# Reading the interface of a nanobody against a bacterial DUF5615 protein

The starting design is a 126-residue nanobody (VHH), modelled against a bacterial DUF5615 domain-containing protein. Every structure and binding outcome here comes from computation, and none has been measured.

Target: MPIKFLADEDFPKPLVTKIRDFGFSVKTIQQKNLQGSSDKTVANLALKEKRIILTFDKDFLKNQTEKLQAVIFNFPKTPTSEIIPLMENFLTALIKVKFKKGKVLKFSKNGLEEI

Starting design: EVQLVESGGGVVQPGGSLRLSCAASGFTFSDYHSHWVRQAPGKGPEWVSSILKGGGIKLYADSVKGRFTISRDNSKNTLYLQMNSLRPEDTALYYCARTFEAPYPTSDSVGEFDYSSQGTLVTVSS

Here is the predicted structure of the unmutated complex.
């Protein structure tokens, strides 16, 4: 099964670009023409297409289904330019994790952690 | 026509070393992720190692970690596997393979790989 991502509306484009440069499939909410859609709509698309959701919105979890896979980026007040260099470490750590249904991870300056 | 051609196999004693090469042609090598897969006699295919197209992410099966090193040279369209401290259980037919998308690199994922039909045989025995 290929590793695929769905970046939500607020996920920065430079991070999407970096992930794609490493050879991963990332679709964005903008590319799916779903700007302003509810979290449930985003979650259902991710399940349908077997994509891991990428988001900075920690409140996303309040309405998710038990089957969803997601990574929450936790970088308060951090410019995107400081996160870009961490993307190789993020992807390397993510590949080693076996995602299960309903698993949500957090990525921060402390690395990749299970919530 | 897409071709992946392995070389470098042979017979070595336990503790020995071999370096495998995979020559790619007929496609843009730098656009693809590259993998080594092996198949021991009477067993199913086993994922060994992967290097993603950017060249910075390298992954290894637990059984080979610390002993094998994957590398690629995009200017020569060639994938390599340096195998050190070889053990009898490393005896297998070794295949190189490609994918366009990044897979979870496990033996369950090898069915999605596009690899050669021939391979190169490595035999580790006294």
């Amino acid at each position: 099964m290929p590793i695929k991502f769905l970046a939500d509306e607020d996920f920065p484009k430079p991070l999407v670009t970096k992930i794609r440069d490493f050879g991963f499939s990332v679709k964005t909410i903008q590319q799916k023409n779903l700007q302003g859609s509810s979290d449930k709509t985003v979650a259902n698309l991710a399940l349908k297409e077997k994509r891991i959701i990428l988001t900075f919105d920690k409140d996303f979890l309040k309405n998710q289904t038990e089957k969803l896979q997601a990574v929450i980026f936790n970088f308060p007040k951090t410019p995107t330019s400081e996160i870009i260099p961490l993307m190789e470490n993020f992807l390397t750590a993510l590949i080693k994790v076996k995602f299960k249904k309903g698993k949500v991870l957090k990525f921060s300056k402390n690395g990749l952690e299970e919530i | 026509e897409v071709q992946l051609v392995e070389s470098g196999g042979g017979v070595v004693q336990p503790g020995g070393s071999l370096r495998l090469s995979c020559a790619a042609s007929g496609f843009t090598f730098s656009d693809y992720h590259s993998h080594w897969v092996r198949q021991a006699p009477g067993k199913g295919p086993e994922w060994v190692s992967s290097i993603l197209k950017g060249g910075g992410i390298k992954l290894y099966a637990d059984s080979v970690k610390g002993r094998f090193t994957i590398s690629r040279d995009n200017s020569k369209n060639t994938l390599y596997l340096q195998m050190n401290s070889l053990r009898p259980e490393d005896t297998a037919l070794y295949y190189c393979a490609r994918t366009f998308e990044a897979p979870y690199p496990t033996s369950d994922s090898v069915g999605e790989f596009d690899y050669s039909s021939q391979g190169t045989l490595v035999t580790v025995s006294s």

Numbering runs sequentially along each chain and follows no antibody scheme.

The binder's CDR3 loop lies along the target's N-terminus. Binder Ala102 and Tyr104 form backbone-to-backbone hydrogen bonds with target Ile3 and Met1 respectively. Binder Glu112 also bonds to the Met1 backbone, and binder Glu101 rests against target Pro2.

Nearby, binder His33, Leu52, Lys53 and Ile57 cover the target's Phe22, Gly23 and Phe24. Binder Leu59 and Pro105 lean on Ile95 in a target helix.

## I57K+E101D

Carrying I57K+E101D, the binder is predicted to bind worse than the starting design. Ile57 sits against target Phe22 and Glu101 against target Pro2, but the mutant cannot be placed reliably. Putting a charge at a hydrophobic contact could hurt, as could shortening the acid, and the two effects can't be separated.

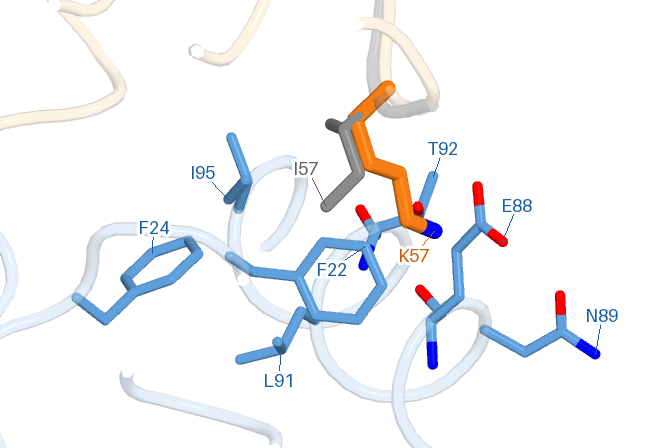
I57K laid onto the earlier design's pose near target Phe22, Phe24 and Glu88, with the old side chain gray, the new one orange and target residues blue. Dashes in these pictures mark polar contacts in a single prediction; a bond that most other predictions lack is treated as absent in the text.

## Y104V

After Y104V, the binder is expected to lose affinity relative to the start. Tyr104 bonds to target Met1 through its backbone and lies against Ile3, while the valine mutant has no dependable placement. Valine has the same backbone groups, so the ring probably adds surface or helps position the loop.

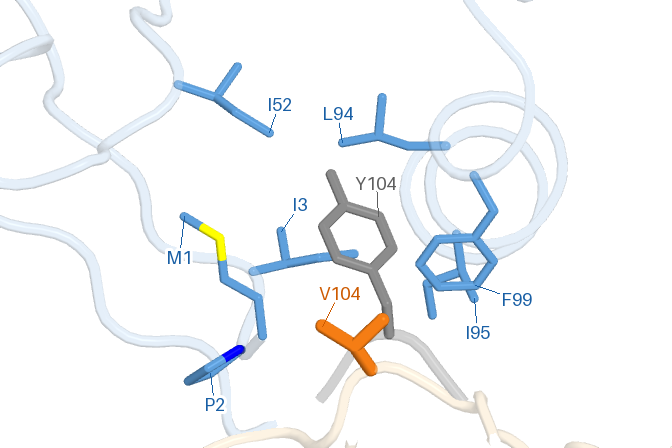
Y104V beside target Met1, Pro2, Ile3 and Ile95.

## Y104N

Y104N seems to diminish predicted affinity. With no trustworthy complex, the old contacts to target Met1 and Ile3 can't be followed. A small polar residue fails to replace tyrosine, just as a small hydrophobic one does, which suggests that size or shape matters.

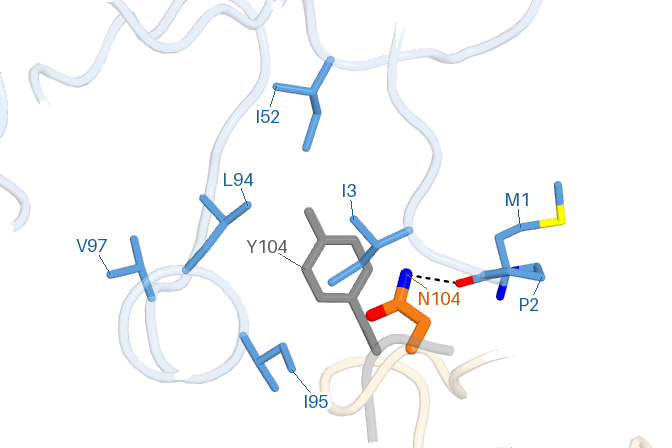
Y104N beside target Met1, Ile3 and Ile95.

## K53H+Y104V

With K53H+Y104V modelled, the binder underperforms the start. Lys53 normally touches target Gly23, and Tyr104 meets Met1 and Ile3, but this mutant's position is unresolved. Y104V is unfavorable alone, so you learn little about the histidine.

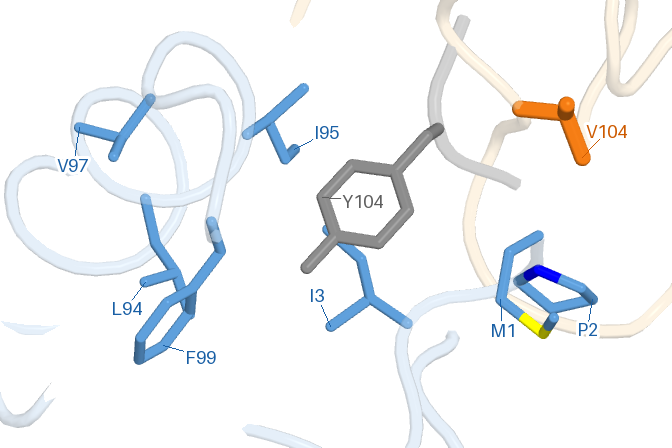
Y104V among target Met1, Ile3, Val97 and Phe99.

## E101P

Carrying E101P, the binder is computed to bind less well than the start. Glu101 rests on target Pro2, and no convincing arrangement emerges with proline. Proline restricts the backbone, which might disturb the hydrogen bond that neighboring Ala102 makes to the target.

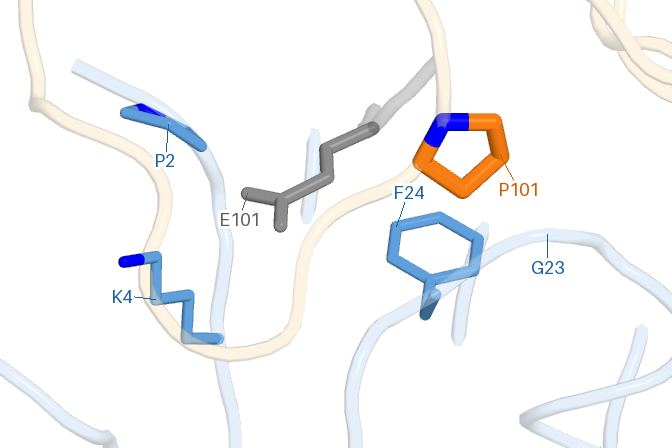
E101P laid onto the earlier design's pose near target Pro2, Lys4 and Gly23.

## L52F+A102Y

After L52F+A102Y, predicted affinity falls below that of the start. Both original residues touch target Phe24, and Ala102 also pairs with the Ile3 backbone. Two added rings could crowd this spot, although the mutant's placement is too uncertain to confirm that.

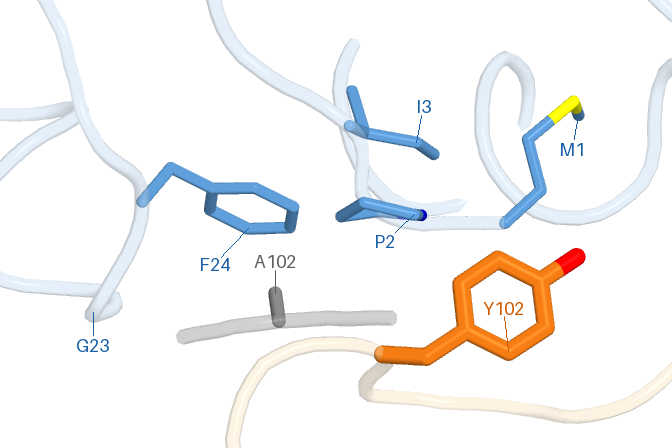
A102Y near target Ile3, Gly23 and Phe24.

## Y104I

Y104I appears to weaken modelled binding. Again, no reliable structure shows what becomes of the contacts with target Met1 and Ile3. Isoleucine is larger than valine and still falls short, so hydrophobicity alone is probably not what tyrosine supplies.

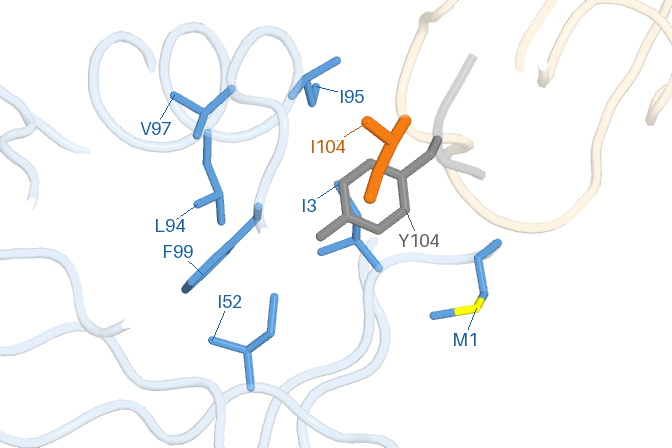
Y104I near target Met1, Ile3 and Ile95.

## H33N

Assessed with H33N, the binder is predicted to underperform the start. His33 sits against target Gly23 and hydrogen-bonds to its backbone, whereas the mutant has no clear binding mode. Asparagine can form hydrogen bonds too, but may lack the reach or shape of the ring.

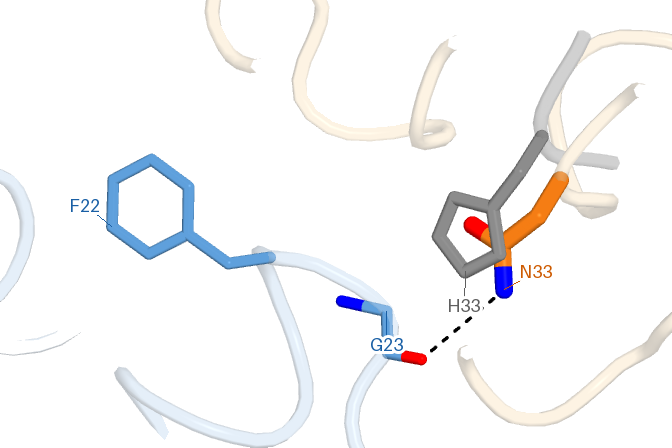
H33N beside target Phe22 and Gly23.

## P103M

Carrying P103M, the binder is predicted to bind far better than the start. Pro103 only grazes target Met1, Pro2 and Ile3, while methionine settles against Met1 and Pro2.

Elsewhere, binder Ala102 gains a backbone hydrogen bond with target Gly23, binder Ser109 bonds to the Met1 backbone, and binder Ile57 reaches target Glu88. Binder Glu101 loses its contact with Pro2. A plausible reading is that removing proline lets the loop seat better, while the longer side chain covers the target's N-terminus. P103M is carried forward.

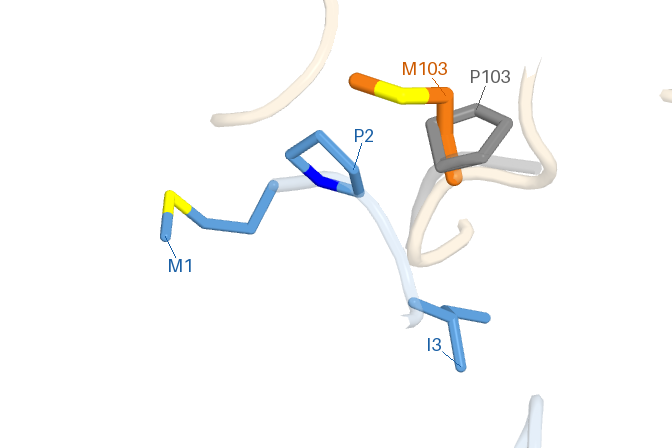
P103M beside target Met1, Pro2 and Ile3.

## L59W

After L59W, the binder is expected to lose affinity relative to the P103M design. Leu59 touches both Ile95 and Lys96 on the target, but tryptophan keeps only Ile95, and binder Lys53 comes away from target Gly23. The bulky ring may shift the binder on this helix.

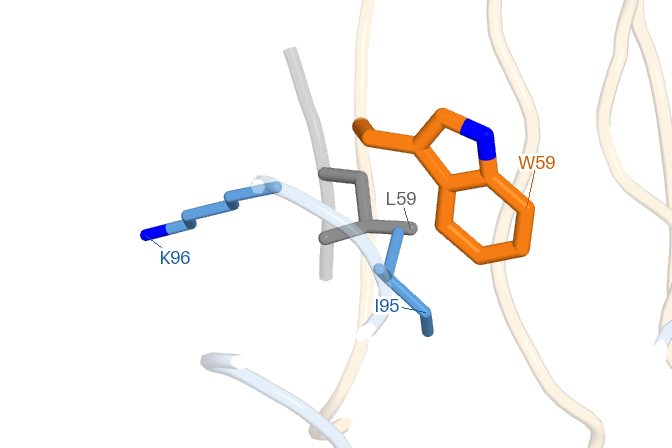
L59W beside target Ile95 and Lys96.

## H33I+Y104V

H33I+Y104V seems to cut predicted affinity sharply. In the best design so far, His33 bonds to target Gly23, and Tyr104 spans target Met1, Pro2 and Ile3. The mutant yields no credible complex. Isoleucine cannot make a side-chain hydrogen bond and Y104V is already unfavorable, so both may contribute.

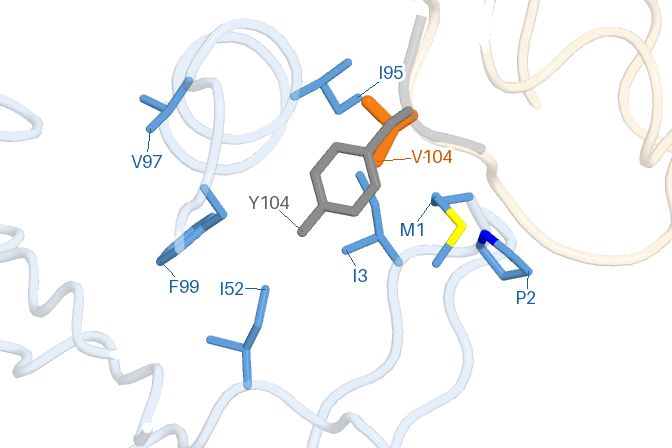
Y104V near target Met1, Pro2, Ile3 and Phe99.

## H33F+S109G

With H33F+S109G modelled, the binder falls far behind the P103M design. His33 and Ser109 bond to the target backbone at Gly23 and Met1, and the mutant can't be positioned with confidence. Both swaps remove polar side-chain groups, a likely cost, but neither is tested alone.

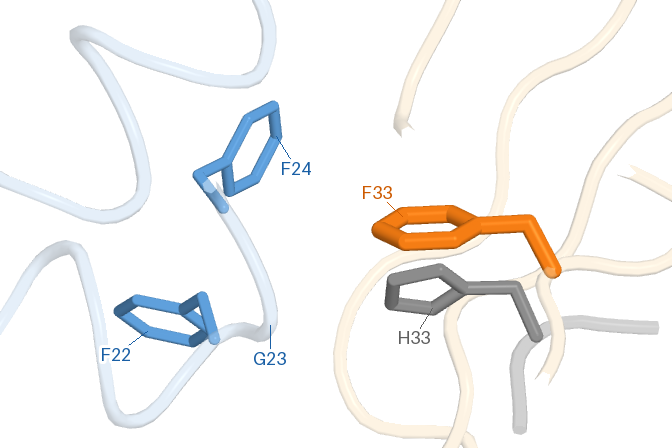
H33F beside target Phe22, Gly23 and Phe24.

## M103Q+E112Y

Carrying M103Q+E112Y, the binder is predicted to bind better than the P103M design. Gln103 keeps methionine's contacts with target Met1 and Pro2 and adds a hydrogen bond to the Met1 backbone. Tyr112 gives up glutamate's bond to that backbone but covers Pro2 as well as Met1. Binder Ile57 loses touch with target Phe22.

In effect, the hydrogen bond moves to position 103 while position 112 gains a ring, a good partner for proline. Both swaps are carried forward, and they share the credit.

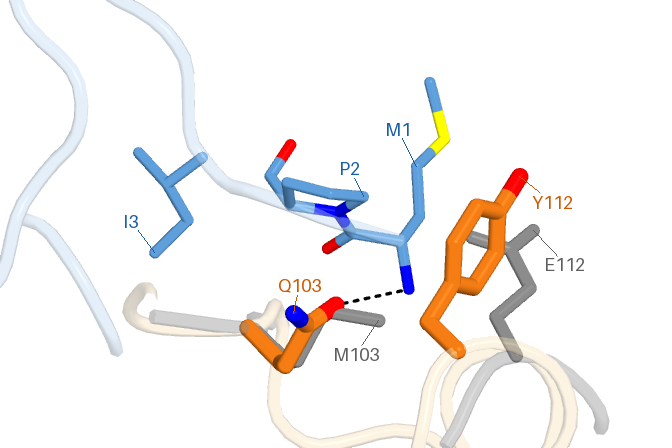
M103Q+E112Y around target Met1, Pro2 and Ile3.

## L52F

After L52F, computed affinity drops far below that of the best design so far. Phenylalanine keeps leucine's contact with target Phe24 and adds Ile95, and binder Ala102 now presses against target Ile3. However, binder Ile57 leaves target Glu88, and binder Tyr104 leaves Pro2. These trades don't clearly explain so large a loss, though the ring may wedge the surfaces out of alignment.

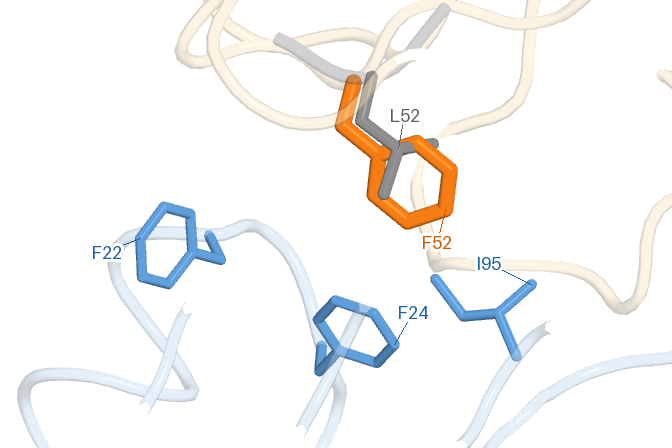
L52F among target Phe22, Phe24 and Ile95.

## Y112D

Y112D appears to lower predicted affinity. Aspartate hydrogen-bonds to the target's Met1 backbone but gives up tyrosine's packing against Met1 and Pro2. With Gln103 already bonding there, covering the surface seems more valuable than another polar contact.

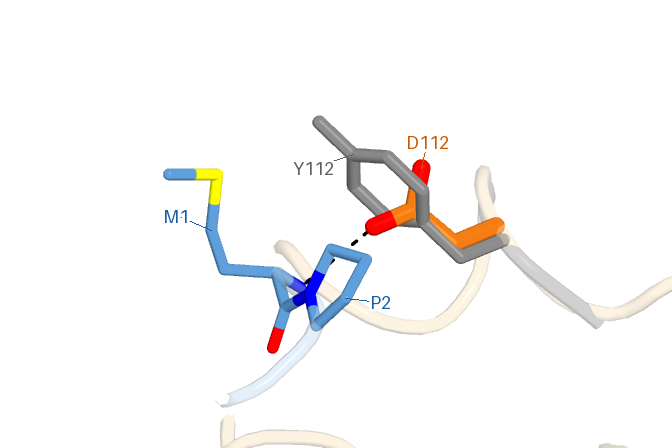
Y112D beside target Met1 and Pro2.

## K53N+Y112N

Assessed with K53N+Y112N, the binder is predicted to trail the best design so far by a wide margin. Lys53 lies against target Phe22 and Gly23, while Asn53 only brushes Asp21 and Phe22. Asn112 hardly reaches target Met1 and Pro2, which tyrosine covers.

Binder Gln103 also loses its packing against Met1, and binder Tyr104 trades target Pro2 for Phe99. Both asparagines look too short, though their shares of the loss are unknown.

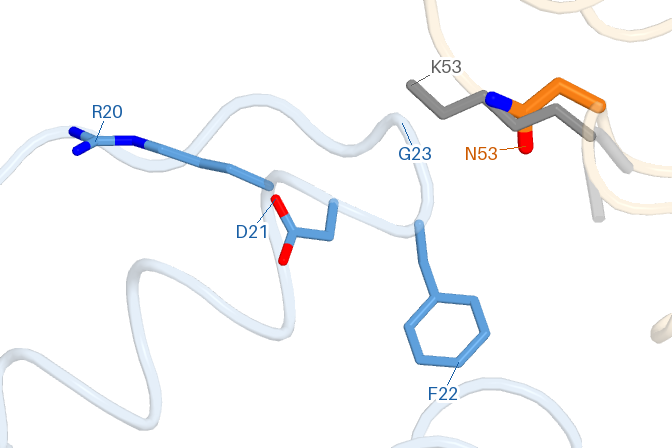
K53N near target Asp21, Phe22 and Gly23.

## Q103W

Carrying Q103W, the binder is expected to bind far worse than the best design so far. Gln103 fits against target Met1 and Pro2 and bonds to the Met1 backbone, whereas tryptophan gives no reliable fit. Since methionine and glutamine are favored here and proline and tryptophan are not, the position probably needs a slim, flexible side chain.

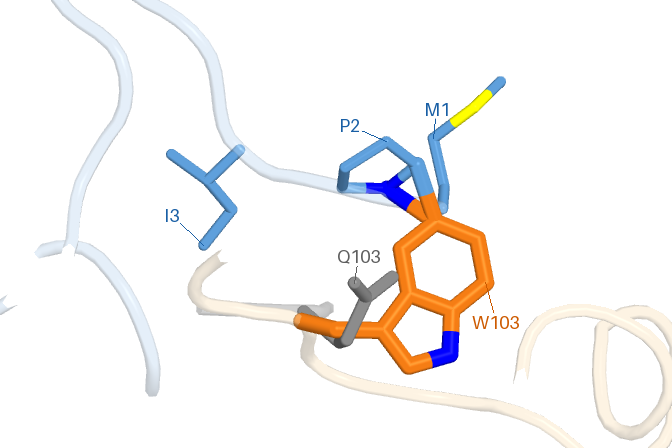
Q103W beside target Met1, Pro2 and Ile3.

## P105M+S109F

After P105M+S109F, the binder shows a large predicted loss against the best design so far. Met105 keeps proline's contact with target Ile95 and adds a backbone hydrogen bond to it. Phe109 loses serine's bond to target Met1 and finds no lasting partner.

Binder Ile57 moves from target Glu88 to Phe22, and binder Glu101 from target Ser25 to Pro2. Target Lys96 loses binder Leu59 and ends up near the like-charged binder Lys65. The missing serine bond and this repulsion may outweigh the new bond, but neither swap is isolated.

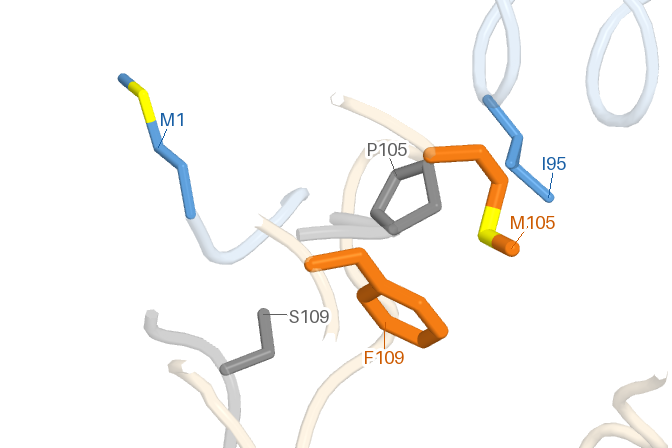
P105M+S109F with target Met1 and Ile95.

## What this target wants from a binder

The best design overall is the starting sequence with P103Q+E112Y. It is predicted to bind far better than the start, with moderate confidence in the modelled interface.

Final design: EVQLVESGGGVVQPGGSLRLSCAASGFTFSDYHSHWVRQAPGKGPEWVSSILKGGGIKLYADSVKGRFTISRDNSKNTLYLQMNSLRPEDTALYYCARTFEAQYPTSDSVGYFDYSSQGTLVTVSS

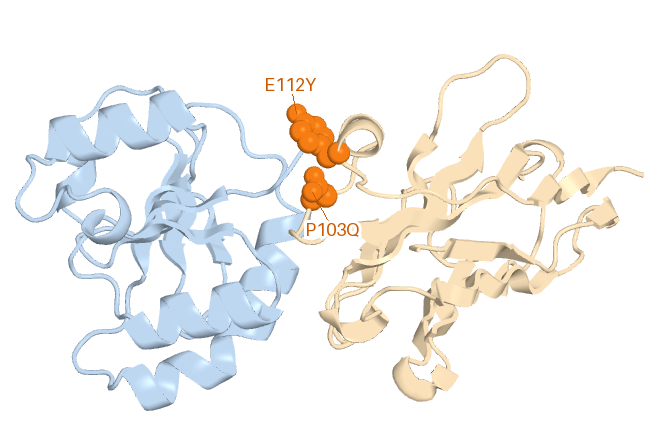
The whole final complex, with the target pale blue, the binder pale orange and the P103Q+E112Y side chains as orange spheres.

The predictions favor a CDR3 that hydrogen-bonds to the target's N-terminal backbone and covers its side chains. Binder Ala102 and Tyr104 supply the backbone pairing, and tyrosine is preferred at 104 over valine, isoleucine and asparagine. Position 103 suits a long, flexible residue such as glutamine, and 112 suits tyrosine over a short polar residue. Small Ala102 and polar Ser109 look worth keeping, though each is changed only alongside another swap.

Around target Gly23 and Phe24, the models favor hydrogen-bonding histidine at binder position 33, leucine at 52 and, less certainly, lysine's reach at 53. Binder Leu59 and Pro105 hold the helix at target Ile95.

The predictions argue against bigger aromatic residues at 52, 59 and 103, proline at 101 or 103, and shorter side chains at 33, 104 and 112.